# Fitting a nanobody to a RelE/ParE family toxin

A tryptophan on one of the target's helices offers a broad ring for a binder to rest against, with a phenylalanine nearby and charged side chains farther out. The target is a type II toxin-antitoxin system RelE/ParE family toxin from Roseobacter sp. AzwK-3b, and the binder is a nanobody. Every structure and binding effect described here is computed; none is measured.

Target sequence: MSKTWRLTEKAEQSLYEIALWTFETFGPRQADAYEQDILVKLDDIASSIAHSQSCSILLGSDISEDVRFGRVGAHYLIYVELADSFVLLDVLHQSVDLPRRLAHVLGKTHI

Starting nanobody: QVQLVESGGGSVQAGGSLRLSCAASGYTSSIFAMGWFRQAPGKEREGVAALSTDRSMTYYADSVKGRFTVSLDNAKNTVYLQMNSLKPEDTALYYCAAYGYDSDDYSGNSPKRYWGQGTQVTVSA

Structure prediction before any mutation:
Amino acid sequence: MSKTWRLTEKAEQSLYEIALWTFETFGPRQADAYEQDILVKLDDIASSIAHSQSCSILLGSDISEDVRFGRVGAHYLIYVELADSFVLLDVLHQSVDLPRRLAHVLGKTHI
Amino acid sequence: QVQLVESGGGSVQAGGSLRLSCAASGYTSSIFAMGWFRQAPGKEREGVAALSTDRSMTYYADSVKGRFTVSLDNAKNTVYLQMNSLKPEDTALYYCAAYGYDSDDYSGNSPKRYWGQGTQVTVSA
Repeated sequence: MSKTWRLTEKAEQSLYEIALWTFETFGPRQADAYEQDILVKLDDIASSIAHSQSCSILLGSDISEDVRFGRVGAHYLIYVELADSFVLLDVLHQSVDLPRRLAHVLGKTHI
Repeated sequence: QVQLVESGGGSVQAGGSLRLSCAASGYTSSIFAMGWFRQAPGKEREGVAALSTDRSMTYYADSVKGRFTVSLDNAKNTVYLQMNSLKPEDTALYYCAAYGYDSDDYSGNSPKRYWGQGTQVTVSA
């Protein structure tokens, strides 16, 4: 069963900024290839094929198990899984402090 | 709060070689790409070469392909630009750039781009 998915305004902005600096730094072929990798990962999530983990393993048990993260290339996709869909909340580079940035994305103060 | 310091600029005759270095210091653990830009008098700054820190992505401007090589020493947080077969058209102020994140910037969605002060390269005919 394949889920539909949508982006928050924040996730859309993050994807645009990733594409822009990849294009400006590495050129259009690498930017296009990377964007395709992200789209393939999103389709894998929608088809329940992708490996992912609950954000609760990083932030503690008061975070819903439906808030998840998965990896694509050098980034984490942060999303909420619903019954028939999922919502991409943000995209974070692997070099960030993941627990602190997740707390910010989810509206949490410092842990 | 990354500081970039370029070195290795100078004057050389056409056909010669120079090697630029750029050392990063400060909060370098979040740097994921480094590269070189240049700006000739009266022109806009342009990208020359770049390299991701995992070396999976590289870029060279068409005007320098085959003549310039970018490389990275991750242990020293230092990017290099080997410039061979230099032409008068390569005369410019060369800037090091790095892409990374601040440790405490929770409000931003995009990496920061850090610039060095620049090092002059002059190629005489």

Residues are numbered sequentially along each chain, without an antibody numbering scheme. The tryptophan is target W21, initially touched by the binder's CDR1 and CDR3 loops, while CDR2 lies against target F26. Each trial is compared with the parent sequence, meaning the best design so far.

## Trial 1: F32G+P111N+R113E

Binder F32 in CDR1 rests on target W21 and H93. In CDR3, P111 also touches W21, and R113 forms a salt bridge with target E24. Against the target, F32G+P111N+R113E makes for a worse predicted binder. No reliable pose emerges. Removing two nonpolar contacts and bringing like charges together could each contribute.

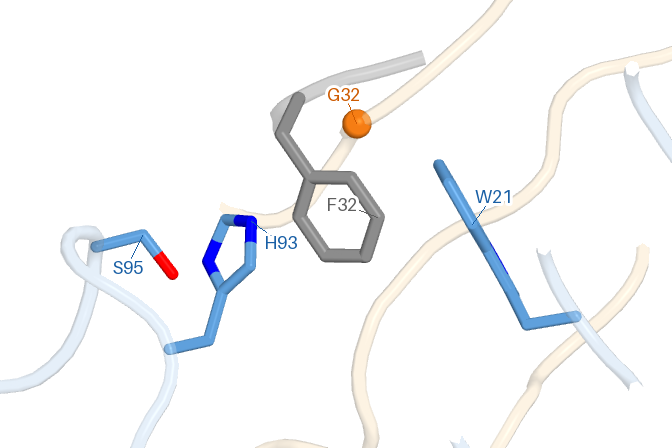
F32G beside target W21, H93 and S95, with the old side chain gray, the new one orange and target residues blue. Throughout, dashed lines are the polar contacts of just the one model drawn; a bond that most other predictions lack is treated as absent in the text.

## Trial 2: S52T+Y99F+Y106G

Binder S52 in CDR2 grazes target F26. In CDR3, Y99 contacts and hydrogen-bonds to target T25, while Y106 lies against target R100, R101 and H104, hydrogen-bonding to R100 and, through its backbone, H104. If you make these swaps, predicted binding goes down. The placement becomes uncertain. Glycine's lack of a side chain is a plausible cause, but is not isolated.

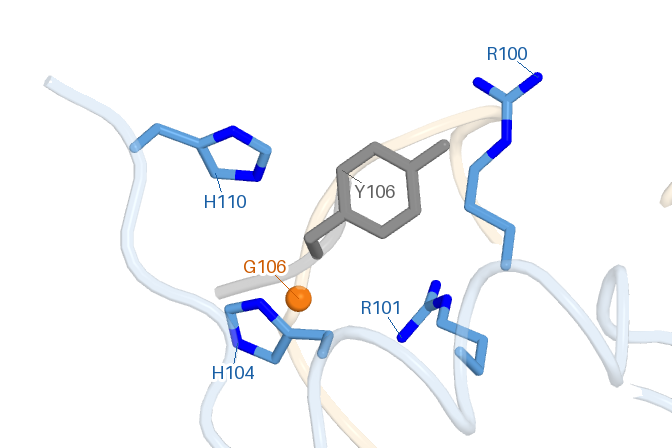
Y106G near target R100, R101 and H104.

## Trial 3: F32Y+Y101W

Binder F32 touches target W21 and H93, and binder Y101 in CDR3 touches target H93 and V96. The F32Y+Y101W variant is predicted to bind less strongly than the parent sequence. It has no dependable pose. Both swaps add bulk near H93, so crowding is possible.

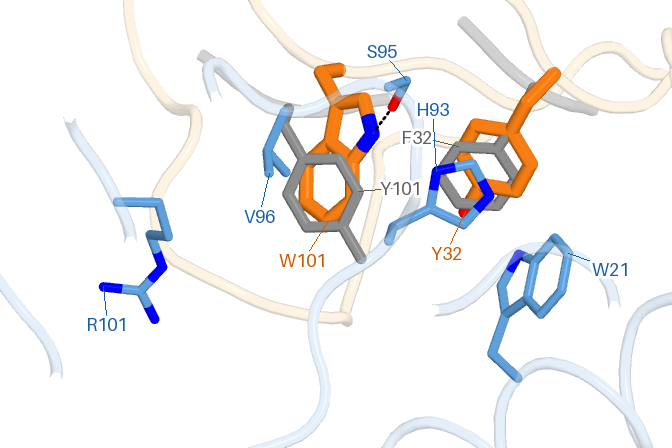
Y101W and F32Y among target W21, H93 and V96.

## Trial 4: Y106F+S107D+N109R

All three sit in CDR3. Binder Y106 hydrogen-bonds to target R100, S107 brushes target K10 and H104, and N109 brushes target K10, S14, E17 and D90. In the model, the combination appears to impair binding. With no settled pose, the lost hydroxyl cannot be weighed against the two new charges.

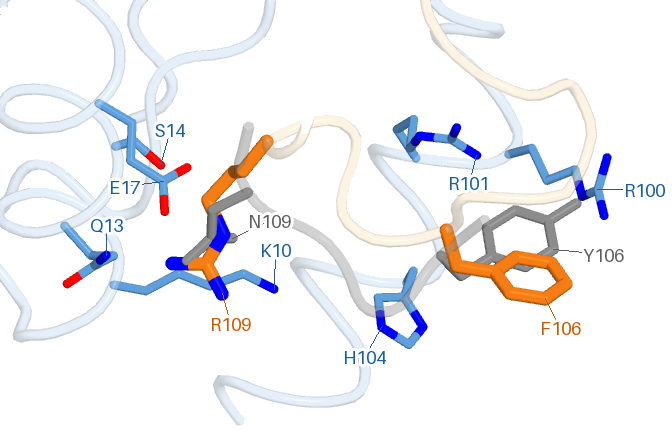
N109R and Y106F near target K10, S14, E17, R100 and H104.

## Trial 5: S52R+R113K

Binder S52 hardly reaches target F26, and binder R113 pairs with target E24. S52R+R113K makes for a worse predicted binder. Its orientation is unresolved. Arginine may be too large at 52, or lysine may reproduce the salt bridge poorly despite keeping the charge.

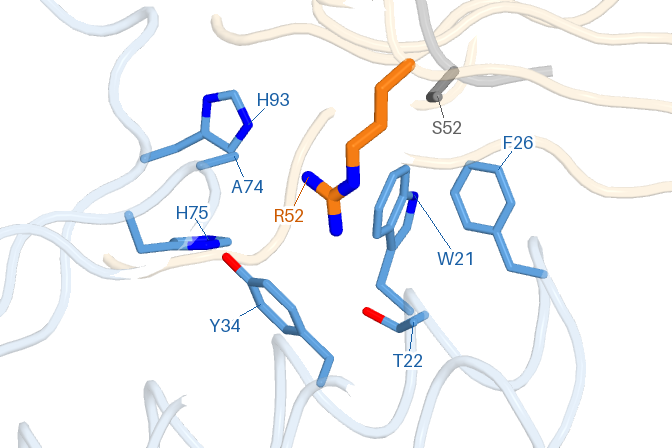
S52R near target W21, F26 and Y34.

## Trial 6: Y101W+S107G

Binder Y101 lies against target H93 and V96, while S107 skims target K10 and H104. If you make Y101W+S107G, expected binding falls. The complex cannot be placed reliably. Tryptophan at 101 now features in two losses, which suggests a poor fit, although it is never tested alone.

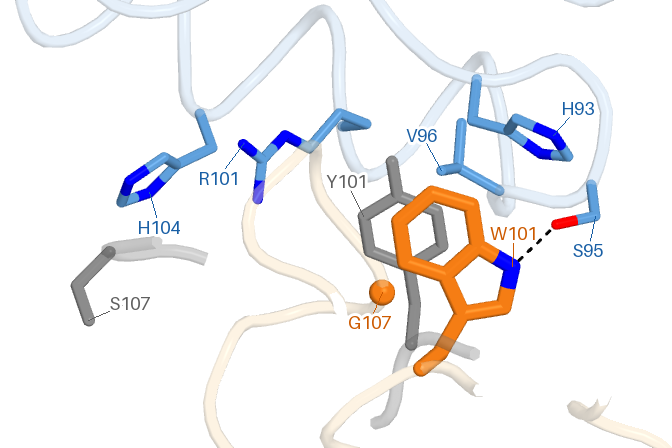
Y101W and S107G near target H93, V96 and H104.

## Trial 7: L51F+Y99F+Y106L

Binder L51 in CDR2 grazes target F26, Y99 hydrogen-bonds to target T25, and Y106 spans target R100, R101 and H104. This variant is predicted to bind far more strongly than the parent sequence, and replaces it.

Binder F51 still only grazes F26. F99 gives up the hydrogen bond but packs against both T25 and target W21. L106 keeps all three neighbors, loses the hydrogen bond to R100, and shifts its backbone bond from H104 to R101. Elsewhere, binder A33 gains contact with W21, and binder M57 loses target Y34.

Fuller nonpolar coverage of W21 may explain the gain, and leucine can suit the hydrocarbon stems of arginines. No single swap earns the credit; Y99F also appears in the weaker variant of trial 2.

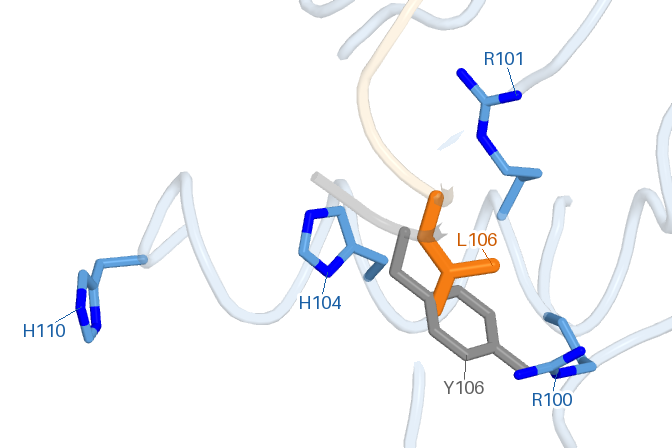
Y106L beside target R100, R101 and H104.

## Trial 8: P111H

Binder P111 sits against target W21. In the prediction, P111H appears to impair binding severely. No credible pose remains. Proline both restrains the backbone and presents a compact nonpolar ring, and the larger, more polar histidine probably supplies neither feature.

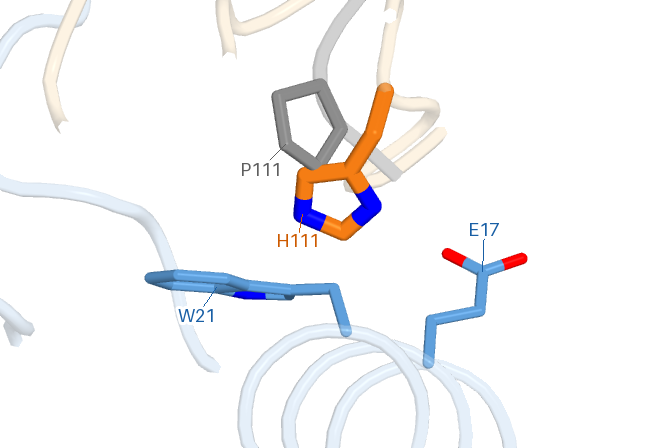
P111H near target E17 and W21.

## Trial 9: F32W+L106T

Binder F32 contacts target W21 and H93, while L106 contacts target R100, R101 and H104. Against the target, F32W+L106T makes for a much worse predicted binder. The pose is undetermined. Tryptophan may overfill one site, and the shorter, polar threonine may underfill the other.

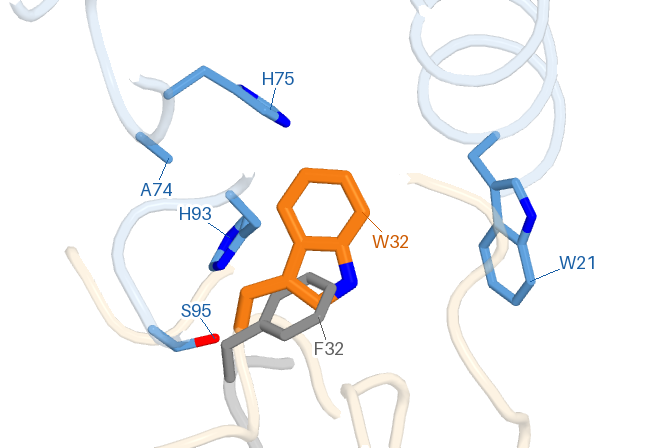
F32W near target W21, H93 and S95.

## Trial 10: Y59M

In the parent sequence, binder Y59 in CDR2 covers target F26 and G27. If you make Y59M, predicted binding goes down. Methionine keeps F26 but loses G27, suggesting that a flat ring covers this patch better than a flexible chain.

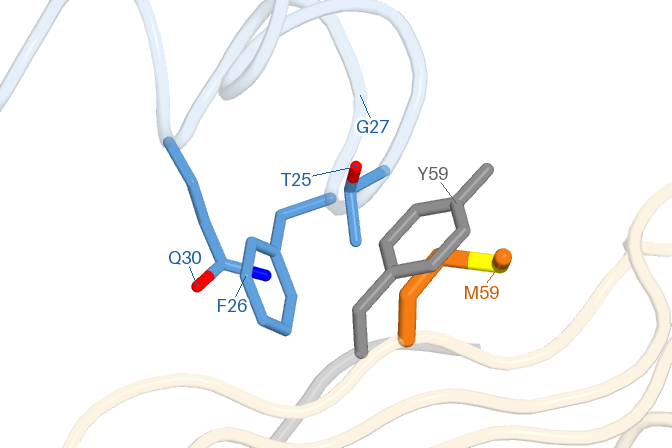
Y59M beside target F26 and G27.

## Trial 11: Y101I+L106F+S107R

Binder Y101 touches target H93 and V96, and L106 lies along target R100, R101 and H104. The backbone of S107 now hydrogen-bonds to target K10. The variant is predicted to bind far less strongly than the parent sequence. No trustworthy pose results. Arginine could be repelled by this basic neighborhood, though either change in shape could also matter.

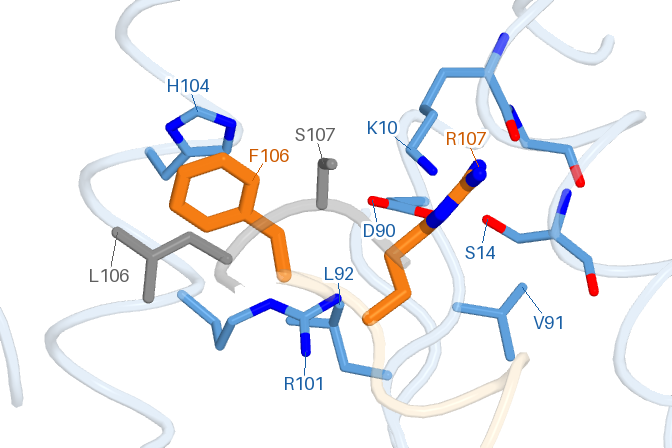
S107R and L106F near target K10, R101 and H104, with the variant laid onto the earlier design's pose.

## Trial 12: F51W+N109E

Binder F51 brushes target F26. N109 now contacts target S14 and E17, hydrogen-bonding to S14 and, through its backbone, E17. In the model, F51W+N109E appears to weaken binding greatly. The arrangement is uncertain. Glutamate near E17 may be repelled, or tryptophan may disturb CDR2.

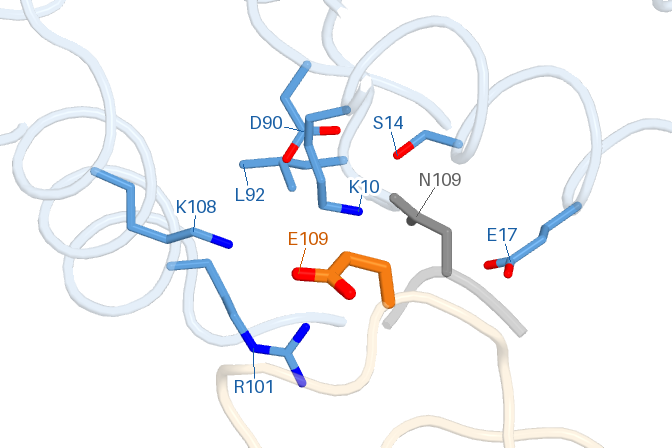
N109E near target K10, S14, E17 and D90.

## Trial 13: Y101F

Binder Y101 rests on target H93 and V96. Y101F makes for a far worse predicted binder. The model finds no convincing pose, although only a hydroxyl is removed. That group has no identified hydrogen bond to the target, so the contacts do not explain the loss.

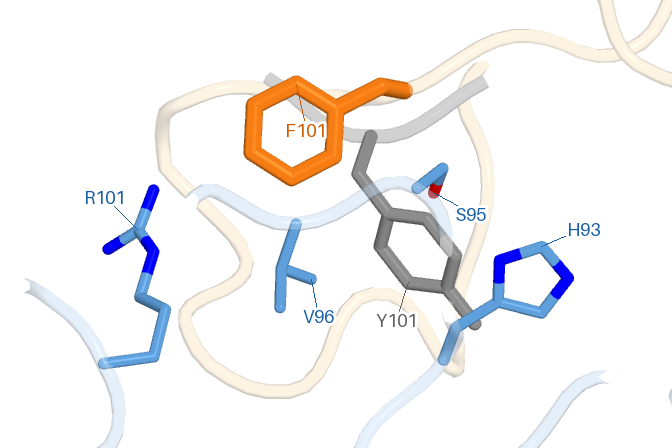
Y101F near target H93, S95 and V96.

## Trial 14: N109S

Binder N109 hydrogen-bonds to target S14 and E17. If you make N109S, predicted binding goes up, and the variant becomes the parent sequence. Serine keeps the bond to S14, adds one to target K10, and packs against target Q13 and E17, while the backbone bond to E17 disappears. A small, neutral hydroxyl probably fits well among these mixed charges.

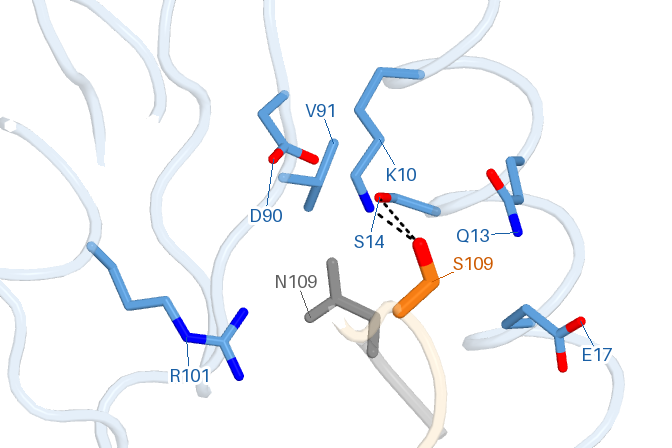
N109S among target K10, Q13, S14 and E17.

## Trial 15: S30T+G100A

Binder S30 in CDR1 now only grazes target S95, and binder G100 in CDR3 has no consistent target contact. The S30T+G100A variant is predicted to bind more strongly than the parent sequence, and both swaps are carried forward. Neither residue gains a contact, so these contacts offer no explanation. The added methyl groups might steady the loops.

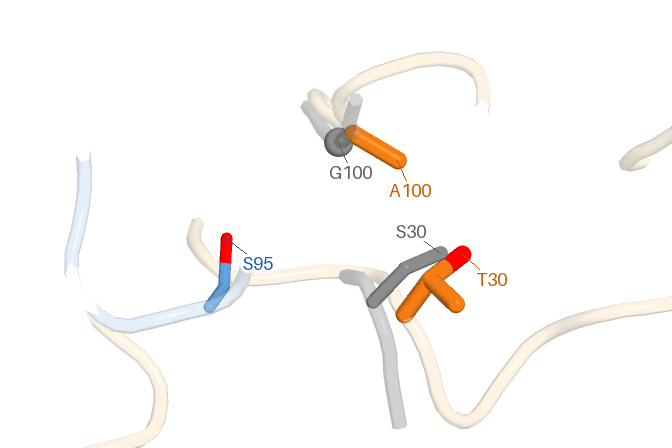
S30T and G100A, with target S95.

## Trial 16: L106A

Binder L106 packs against target R100, R101 and H104, with a backbone hydrogen bond to R101. In the prediction, L106A appears to impair binding. Alanine retains that bond and the H104 contact but no longer packs against either arginine, which suggests that leucine's reach matters.

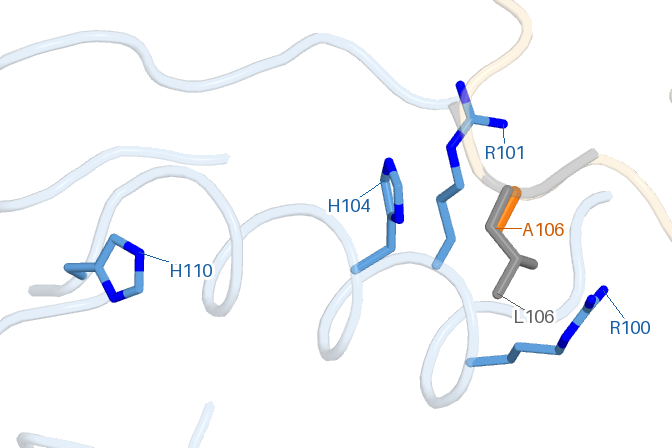
L106A beside target R100, R101 and H104.

## The resulting design

The best design comes from trial 15 and carries S30T+L51F+Y99F+G100A+Y106L+N109S. Its interface is modelled with confidence, and it is predicted to bind far better than the starting nanobody.

Final sequence: QVQLVESGGGSVQAGGSLRLSCAASGYTSTIFAMGWFRQAPGKEREGVAAFSTDRSMTYYADSVKGRFTVSLDNAKNTVYLQMNSLKPEDTALYYCAAFAYDSDDLSGSSPKRYWGQGTQVTVSA

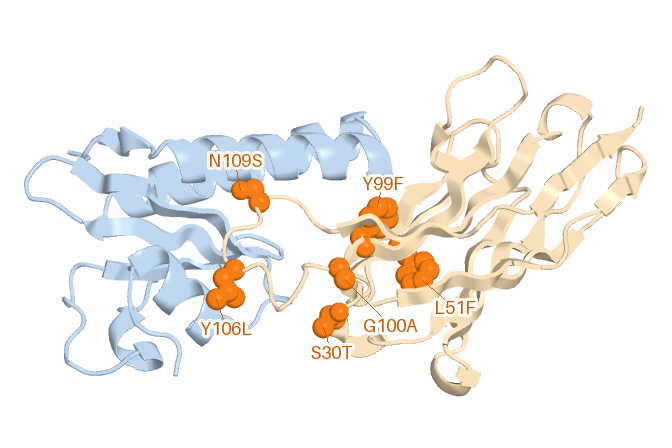
The whole final complex, with the target pale blue, the binder pale orange and side chains that differ from the start as orange spheres.

## What this target asks of a binder

The predictions favor close nonpolar packing around target W21, supplied by binder F32, A33, F99 and P111. They favor a tyrosine ring at binder 59 over target F26 and G27, and tyrosine specifically at binder 101 against target H93 and V96.

At binder 106, leucine is the preferred partner for target R100, R101 and H104, while the surrounding CDR3 backbone supplies hydrogen bonds. At binder 109, small, polar serine suits target K10 and S14. Salt bridges from binder R113 to target E24 and binder D62 to target R29 flank the modelled site, though neither is tested alone.

The clearest swaps to avoid are P111H, Y101F, Y59M and L106A, each of which lowers predicted binding by itself. Larger rings at binder 32, 51 or 101 and new charges at 52, 107 or 109 also look unfavorable, but that evidence comes only from combined swaps.